# Editing a nanobody against SepF

Target, cell division protein SepF from Synechococcus: MIFCFLPPELLILHCSKHADAFIAGAAIREQKSVLINTQAMEPKAAQRLLDFVAGAVHALSGNALRISADCFLFTPYQVLVDLMPSDELDFVHT

Starting nanobody, numbered sequentially along its chain: EVQLVESGGGVVQPGRSLRLSCAASGFTFSEHAMHWVRQAPGKGLEWIGNIDAFGNPDYNPSLKSLVTISRDDSTNTLYLQMNSLRAEDTAIYYCARSEGMLSLGGLDDIDSWGKGTLVTVSS

Computed backbone of the complex, before any changes:
């Protein structure tokens, strides 16, 4: 019997330089999800890092989602991402 | 050669809705974020929003409630839905291609422009 133990599946990166993109890319190639925070980066450097990671994810049929202004989730193809509109979370009032 | 051709412009009455299309060719459409940008008469460029290569839109906060951006990668087409049109929405509307798969907003990553389509909101 084959027991597939899947390792921890999410890497959280607080990126400060472009070379941190290679860590994210390696994680994506290993079928991990990556949460990237770019708060410490200049906008143009953040854009280049994010595009590098997005290219790797897209080539592997993965997904990318902007969670907030400086926070981005990258997922492999097998991870299903559901985006819940905030108004659905507020259906129950009073 | 990158080609972006906008269509669907014309004269519309205030309060109506309008859907613009942009037909893309000469590049792998599915690998690029795509923008809508407009220019009112005598004004500068105003970024409306984009939609990234993963299908996630992002909007200029001042326009967010009035517009919806979508894409169809099977037909290489970008769309702009505009609702509740006002005279101040009179402008030339441009389709634009981002150099990257993601865009953080604004105009800084645009590397190709369409010729634009005129929308006139007038009674």
């Amino acid at each position: 019997m084959i027991f597939c133990f899947l390792p921890p599946e999410l890497l959280i990166l607080h990126c400060s330089k472009h070379a941190d993109a290679f860590i994210a890319g390696a994680a994506i190639r290993e079928q991990k999800s990556v949460l990237i925070n770019t708060q410490a980066m200049e906008p143009k450097a953040a854009q280049r890092l994010l595009d590098f990671v997005a290219g790797a994810v897209h080539a592997l049929s993965g997904n990318a989602l902007r969670i907030s202004a400086d926070c981005f989730l990258f997922t492999p193809y097998q991870v299903l991402v559901d985006l819940m509109p905030s108004d659905e979370l507020d259906f129950v009032h009073t | 050669e990158v080609q972006l051709v906008e269509s669907g412009g014309g004269v519309v009455q205030p309060g109506r809705s309008l859907r613009l299309s942009c037909a893309a060719s000469g590049f792998t459409f599915s690998e690029h974020a795509m923008h809508w940008v407009r220019q009112a008469p005598g004004k500068g460029l105003e970024w409306i929003g984009n939609i990234d290569a993963f299908g996630n839109p992002d909007y200029n906060p001042s326009l967010k409630s009035l517009v919806t951006i979508s894409r169809d990668d099977s037909t290489n087409t970008l769309y702009l839905q505009m609702n509740s049109l006002r005279a101040e929405d009179t402008a030339i509307y441009y389709c634009a291609r981002s150099e990257g798969m993601l865009s953080l907003g604004g105009l800084d990553d645009i590397d190709s422009w369409g010729k634009g389509t005129l929308v006139t909101v007038s009674s």

All structures and binding effects here are computed rather than measured, and may be mistaken.

## Variant 1: G100K

Problem: Does G100K, in CDR3, leave predicted binding increased, decreased or unchanged?

Solution: Unchanged. Gly100 only grazes the target's Asp51, whereas lysine forms a salt bridge with it and lies against Gln47. The binder's Leu102, however, loses its backbone hydrogen bond to Asp51, which may cancel the gain. The starting design remains the baseline, the best design so far, on which each edit is made.

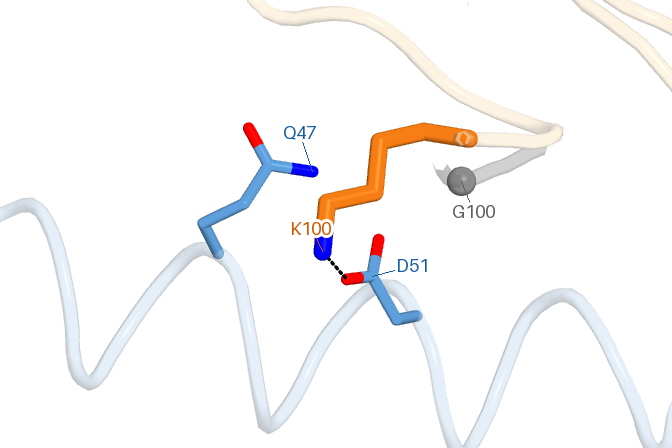
G100K beside target Gln47 and Asp51, with the old side chain gray, the new one orange and target residues blue. Throughout, dashed lines are the polar contacts of just the one model drawn; only those that persist from model to model count as bonds in the text.

## Variant 2: L102I

Problem: Following L102I in CDR3, how does predicted binding compare with the baseline?

Solution: It is comparable. Isoleucine keeps leucine's hydrophobic contacts with target Ala54 and Phe74, but gives up Leu50 and the backbone hydrogen bond to Asp51. An aliphatic side chain of the same size seems tolerated. Leucine stays.

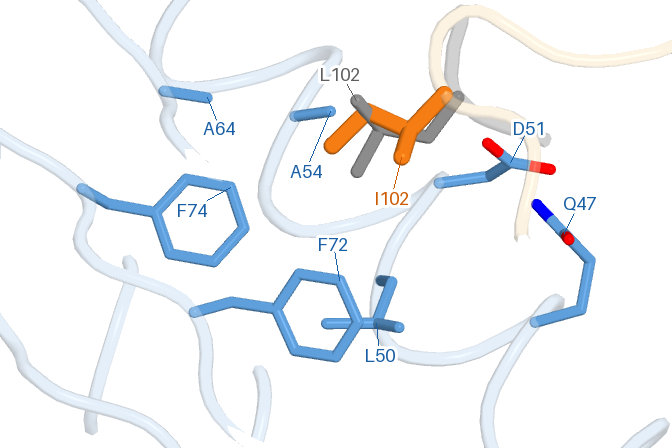
L102I among target Leu50, Asp51, Ala54 and Phe74.

## Variant 3: S103D

Problem: Is the CDR3 variant S103D predicted to be a stronger binder?

Solution: No, it is expected to bind about as well. Ser103 brushes target Gln47 and Arg66, and aspartate gains a backbone hydrogen bond to the latter. Losses may offset this: binder Asp58 gives up its salt bridge with that arginine, and binder Leu102 its hold on target Gln47 and Leu50. Serine stays.

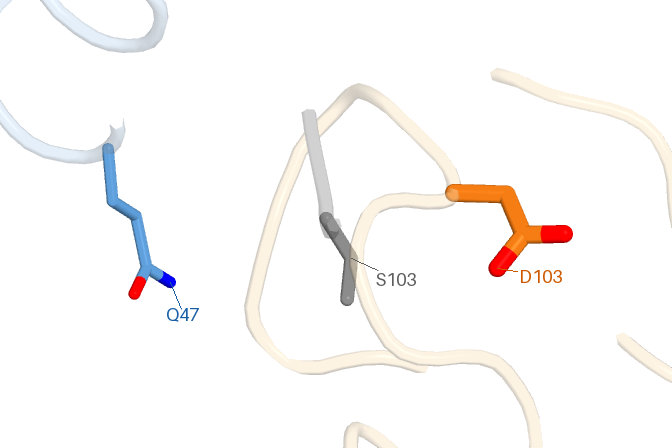
S103D near target Gln47.

## Variant 4: A53V

Problem: Classify the predicted effect of A53V, in CDR2, on binding: increased, decreased or unchanged.

Solution: Unchanged. The larger valine rests against target His58, which alanine hardly reaches. The extra contact brings no clear benefit, so the edit is dropped.

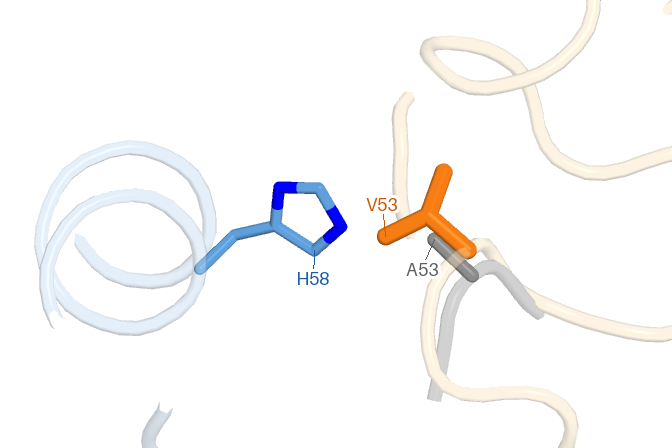
A53V beside target His58.

## Variant 5: E31D

Problem: After E31D in CDR1, how does the binder compare with the baseline?

Solution: It is predicted to bind comparably. The edit shortens the side chain while preserving its charge, and either acid only skims target His58, so probably little is at stake. Glutamate stays.

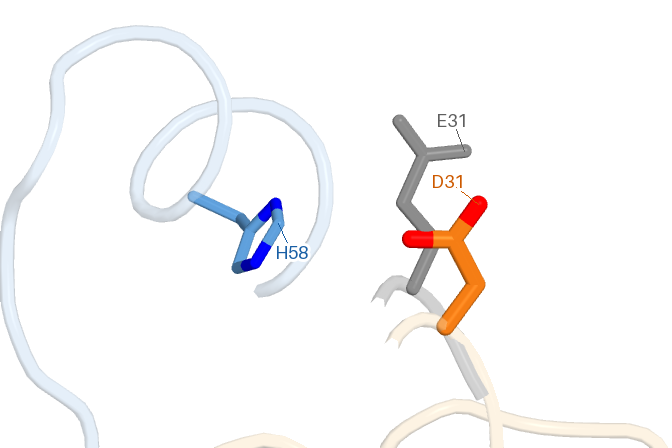
E31D near target His58.

## Variant 6: L104Y

Problem: Is the CDR3 variant L104Y expected to bind more strongly?

Solution: Yes, it is predicted to be stronger. Tyrosine retains leucine's contacts with target Gln47 and Phe72, reaches Leu50 and hydrogen bonds to Asp51. Binder Leu102 also gains contact with target Phe72. A ring tipped with a hydroxyl appears to suit this partly hydrophobic, partly charged patch, even though binder positions 102 and 104 lose their backbone hydrogen bonds. L104Y enters the baseline.

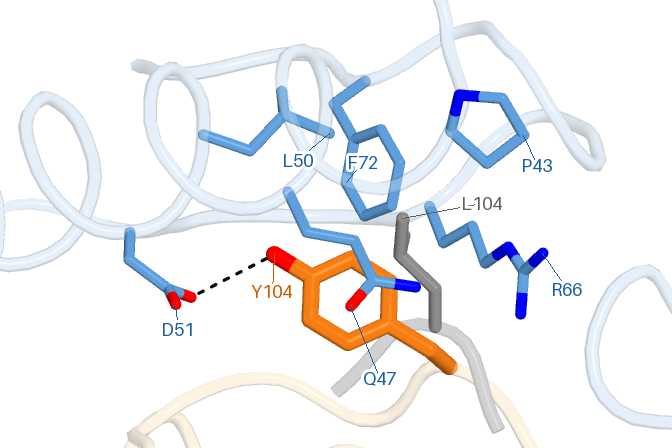
L104Y among target Gln47, Leu50, Asp51 and Phe72.

## Variant 7: Y59T

Problem: With Y59T in CDR2, is predicted binding increased, decreased or unchanged?

Solution: Unchanged. Neither tyrosine nor the smaller threonine makes lasting contact with the target, which probably explains why the ring is dispensable. The edit is not kept.

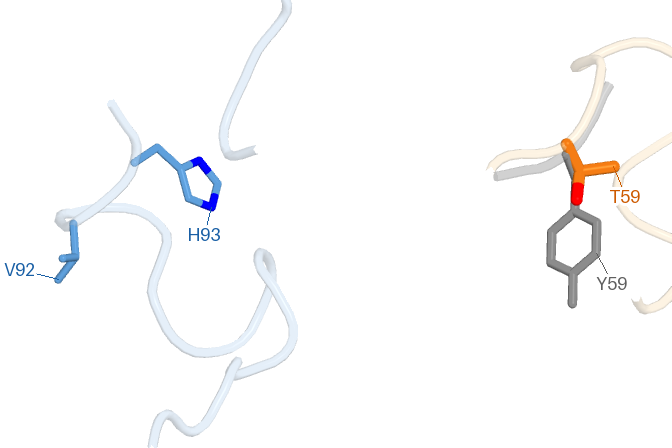
Y59T with target Val92 and His93.

## Variant 8: S30Y

Problem: Following S30Y in CDR1, how does modelled binding compare with the baseline?

Solution: It is much the same. The backbone hydrogen bond to target His58 persists, the new ring leans on that histidine, and binder Ala53 gains a backbone hydrogen bond to it. As with A53V, more contact with His58 alone seems to add little. Serine stays.

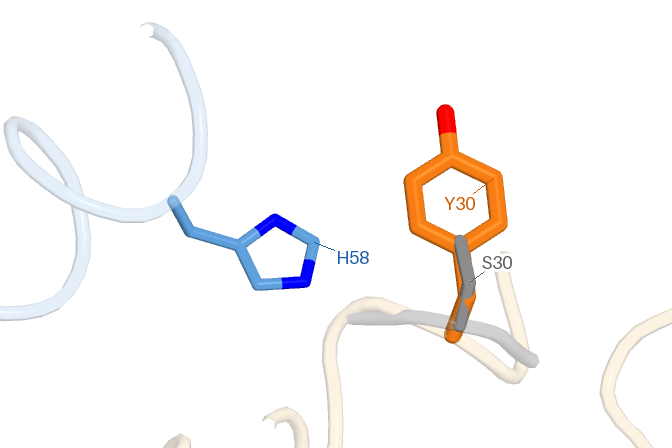
S30Y beside target His58.

## Variant 9: Y104E

Problem: Does Y104E in CDR3 give a stronger predicted binder?

Solution: No, a weaker one. Glutamate lies against target Arg66, abandoning tyrosine's contacts with Gln47, Leu50 and Phe72 and its hydrogen bond to Asp51. Binder Met101 also loses target Gly55. A carboxylate probably covers the hydrophobic surface poorly and may be repelled by Asp51. Tyrosine stays.

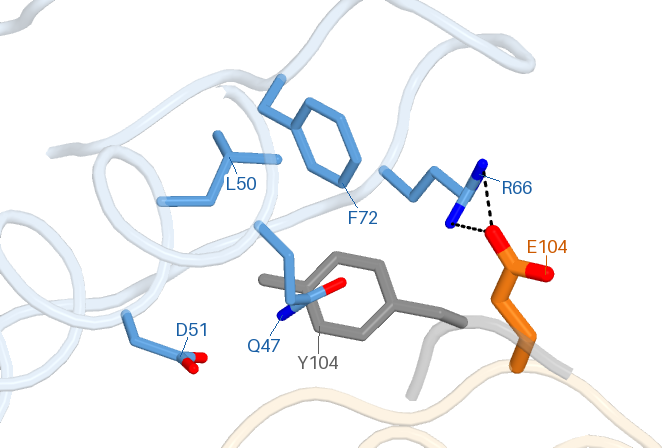
Y104E among target Gln47, Leu50, Asp51, Arg66 and Phe72.

## Variant 10: F54I

Problem: Classify predicted binding after F54I, in CDR2, as increased, decreased or unchanged.

Solution: Greatly decreased. The binder's Phe54 spans the target's helix residues Ala54, Val57 and His58, loop residue Gly62, and strand residues Asn63 and Ala64. With isoleucine, no reliable bound arrangement emerges. Hydrophobicity alone seems insufficient, perhaps because this surface needs a broad, flat ring. Phenylalanine stays.

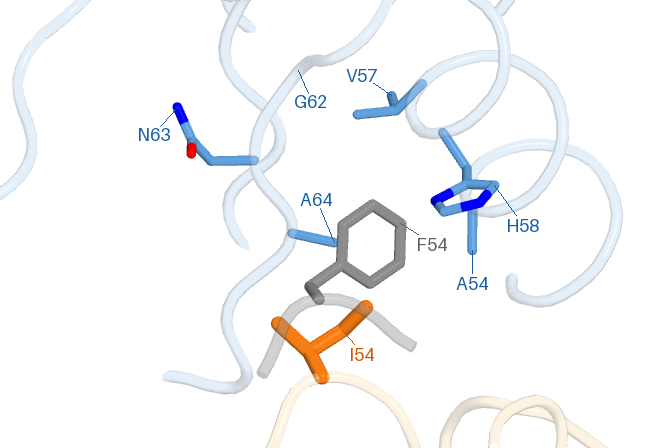
F54I with target Ala54, Val57, His58, Gly62, Asn63 and Ala64.

## Variant 11: G100K

Problem: When G100K is made on the baseline carrying Tyr104, how does predicted binding compare?

Solution: It is better. Gly100 has no stable target contact here, while lysine hydrogen bonds to target Gln47 and forms a salt bridge with Asp51, though binder Met101 loses target Ala54.

The same edit was neutral in variant 1, where it cost binder Leu102 a hydrogen bond to Asp51. L104Y has already removed that bond, so lysine may now come at a lower price. G100K joins the baseline.

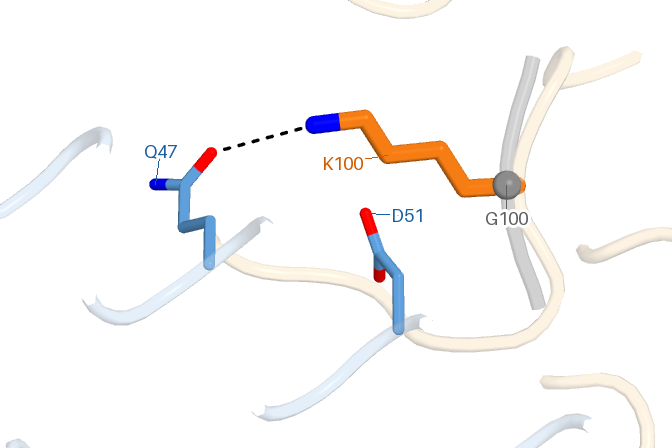
G100K beside target Gln47 and Asp51.

## Variant 12: M101F

Problem: Is the CDR3 variant M101F predicted to be a stronger binder?

Solution: Yes, stronger. Methionine touches target Gly55 and His58. Phenylalanine extends that coverage along the helix to Asp51 and Ala54, and adds a backbone hydrogen bond to Asp51. The small Ala54 and Gly55 plausibly leave room for a ring to lie close.

Its neighbors adjust too. Binder Leu102 regains target Phe74 and its backbone hydrogen bond to Asp51, while binder Tyr104 bonds to Asp51's backbone but leaves target Phe72. Binder Lys100 loses its salt bridge. M101F is carried forward.

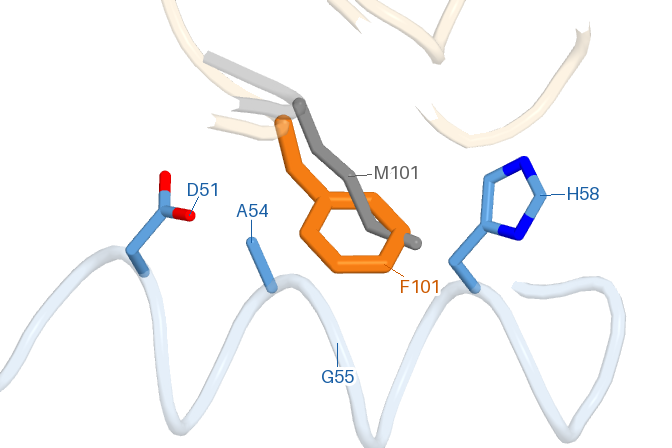
M101F along target Asp51, Ala54, Gly55 and His58.

## Variant 13: F54N

Problem: Does F54N in CDR2 leave predicted binding increased, decreased or unchanged?

Solution: Sharply decreased. The variant cannot be placed on the target with confidence. Small, polar asparagine presumably cannot replace the ring's broad contact around target Val57 and Ala64. The baseline stands.

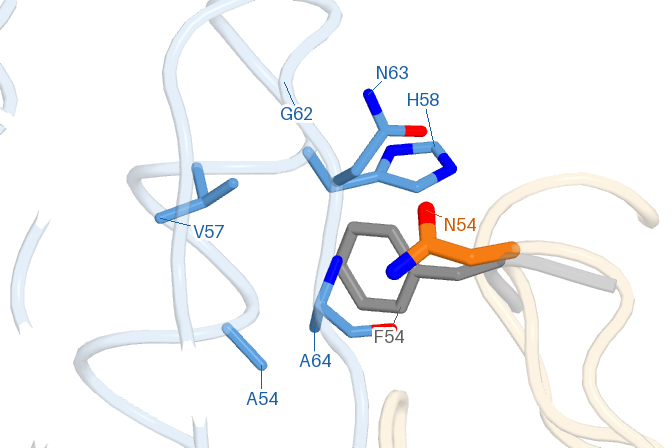
F54N laid onto the earlier design's pose, near target Val57, His58 and Ala64.

## Variant 14: D108G

Problem: Following D108G in CDR3, how does the binder compare with the baseline?

Solution: It is predicted to bind worse. Asp108 has only marginal contact with target Lys44, and glycine has none that lasts, so the contacts do not explain the drop. Lost charge attraction or a floppier loop might contribute. Aspartate stays.

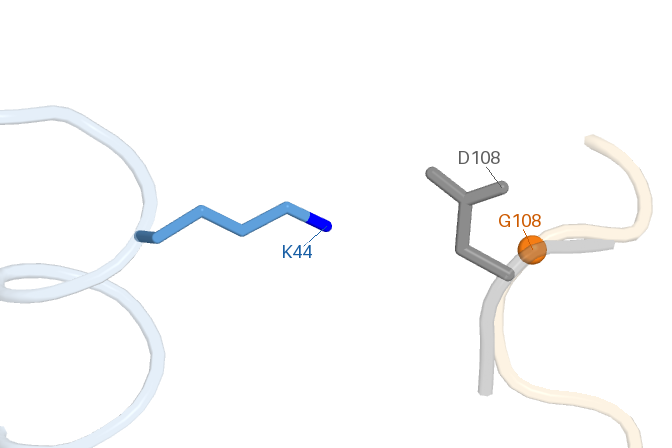
D108G near target Lys44.

## Variant 15: L102F

Problem: Is the CDR3 variant L102F expected to bind more strongly?

Solution: No, it is predicted to be far weaker. Phenylalanine keeps target Ala54, Phe72 and Phe74 and reaches Ala64, but loses Leu50 and the backbone hydrogen bond to Asp51. The binder's Phe54, Phe101 and Tyr104 also lose interactions, with target Gly62, Asp51 and Gln47 respectively. Since isoleucine was tolerated earlier, the ring may simply be too bulky, displacing its neighbors. Leucine stays.

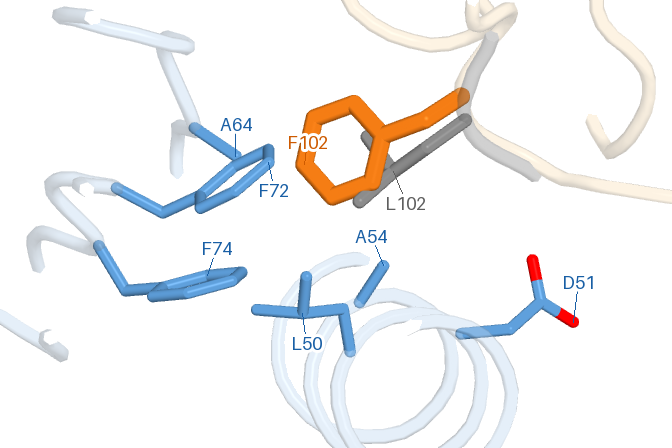
L102F among target Leu50, Ala54, Ala64, Phe72 and Phe74.

## Variant 16: Y104I

Problem: Classify the predicted effect of Y104I, in CDR3, on binding: increased, decreased or unchanged.

Solution: Decreased. Isoleucine touches target Gln47, Arg66 and Phe72, with backbone hydrogen bonds to Gln47 and Arg66, but lacks tyrosine's hold on Leu50 and Asp51. Binder Phe101 and Leu102 also lose contacts there, and added interactions with target Gln47 do not compensate. Like leucine and glutamate, isoleucine seems unable to engage Leu50 and Asp51 together. Tyrosine stays.

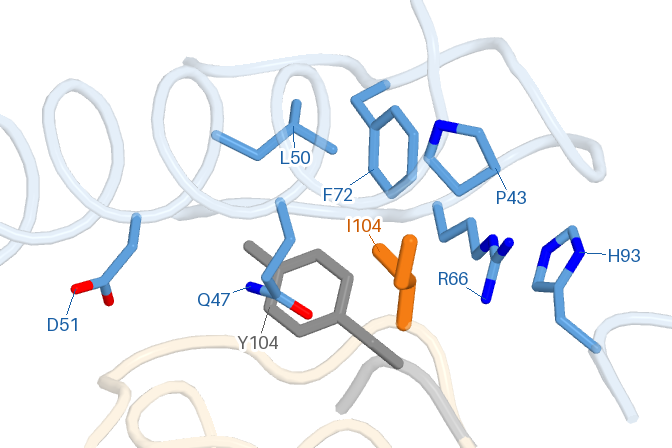
Y104I among target Gln47, Leu50, Asp51, Arg66 and Phe72.

## Variant 17: F101K

Problem: After F101K in CDR3, how does computed binding compare with the baseline?

Solution: It is worse. Lysine keeps target Gly55 and His58 but loses Asp51 and Ala54. Binder Phe54 and Leu102 shed contacts too, although binder Lys100 recovers its salt bridge and Tyr104 again meets target Phe72. As with methionine, a flexible chain appears to cover the helix less well than a ring. Phenylalanine stays.

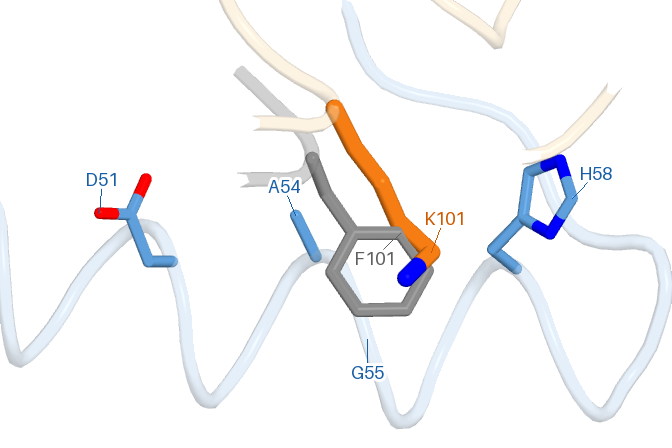
F101K along target Asp51, Ala54, Gly55 and His58.

## Variant 18: E31N

Problem: Is the CDR1 variant E31N predicted to be a stronger binder?

Solution: No, it is expected to bind about as well. Neutral asparagine, like glutamate, scarcely meets target His58, suggesting that charge matters little here. Binder Ala53 gains a backbone hydrogen bond to His58, while binder Phe101 loses target Ala54. The edit is dropped.

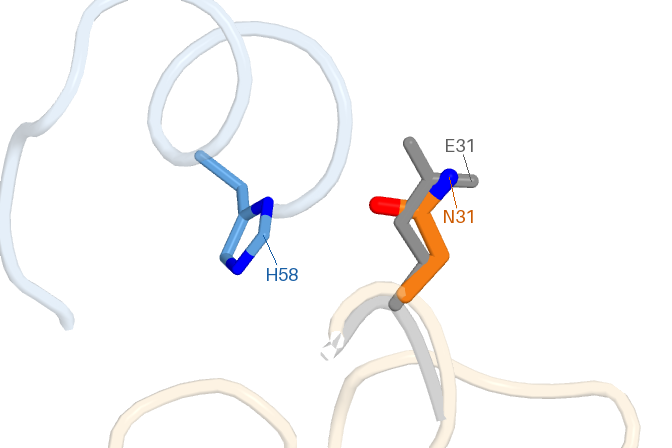
E31N near target His58.

## Variant 19: F54S

Problem: With F54S in CDR2, is predicted binding increased, decreased or unchanged?

Solution: Greatly decreased. Serine yields no dependable model of the complex. It probably leaves bare the surface that the ring covers between the target's helix and strand. Phenylalanine stays.

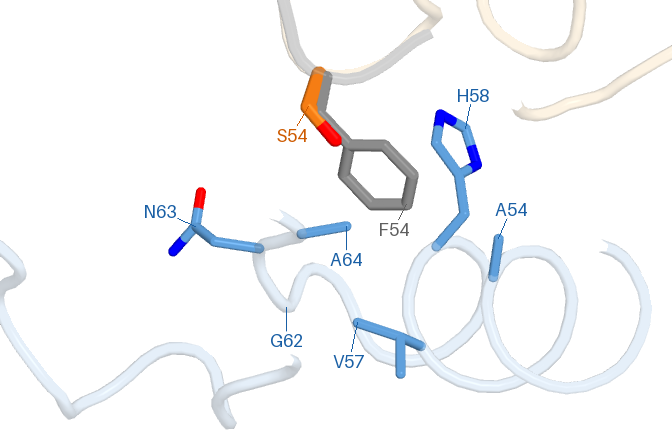
F54S laid onto the earlier design's pose, near target Val57, His58 and Ala64.

## What SepF wants from a binder

The best design carries L104Y, G100K and M101F. It is predicted to bind far better than the start, with a confidently modelled interface.

Final sequence: EVQLVESGGGVVQPGRSLRLSCAASGFTFSEHAMHWVRQAPGKGLEWIGNIDAFGNPDYNPSLKSLVTISRDDSTNTLYLQMNSLRAEDTAIYYCARSEKFLSYGGLDDIDSWGKGTLVTVSS

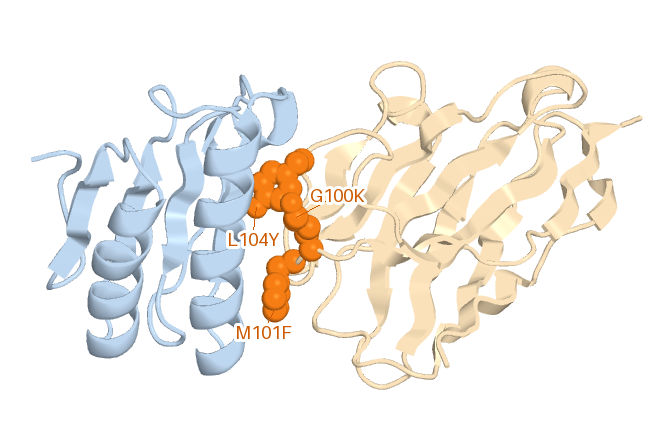
The final complex, with the target pale blue, the binder pale orange and side chains that differ from the start as orange spheres.

The predictions favor an interface carried by the binder's Phe54 and CDR3. Position 54 appears to need a broad ring, since isoleucine, asparagine and serine are all very costly. In CDR3, they favor phenylalanine at 101 against the target helix, a medium aliphatic side chain at 102 facing target Ala54 and Phe74, and tyrosine at 104 to engage target Leu50 and Asp51. Lysine at 100, also beside Asp51, helps once Tyr104 is present, though its salt bridge is absent from the final model. Binder Ser30 and Asn56 add hydrogen bonds to target His58 and Ala64 respectively.

The edits tried at binder positions 30, 31, 53, 59 and 103 make little predicted difference. The predictions argue against removing the ring at 54, adding one at 102, placing lysine at 101, replacing Tyr104 with an acidic or aliphatic residue, or trading Asp108 for glycine.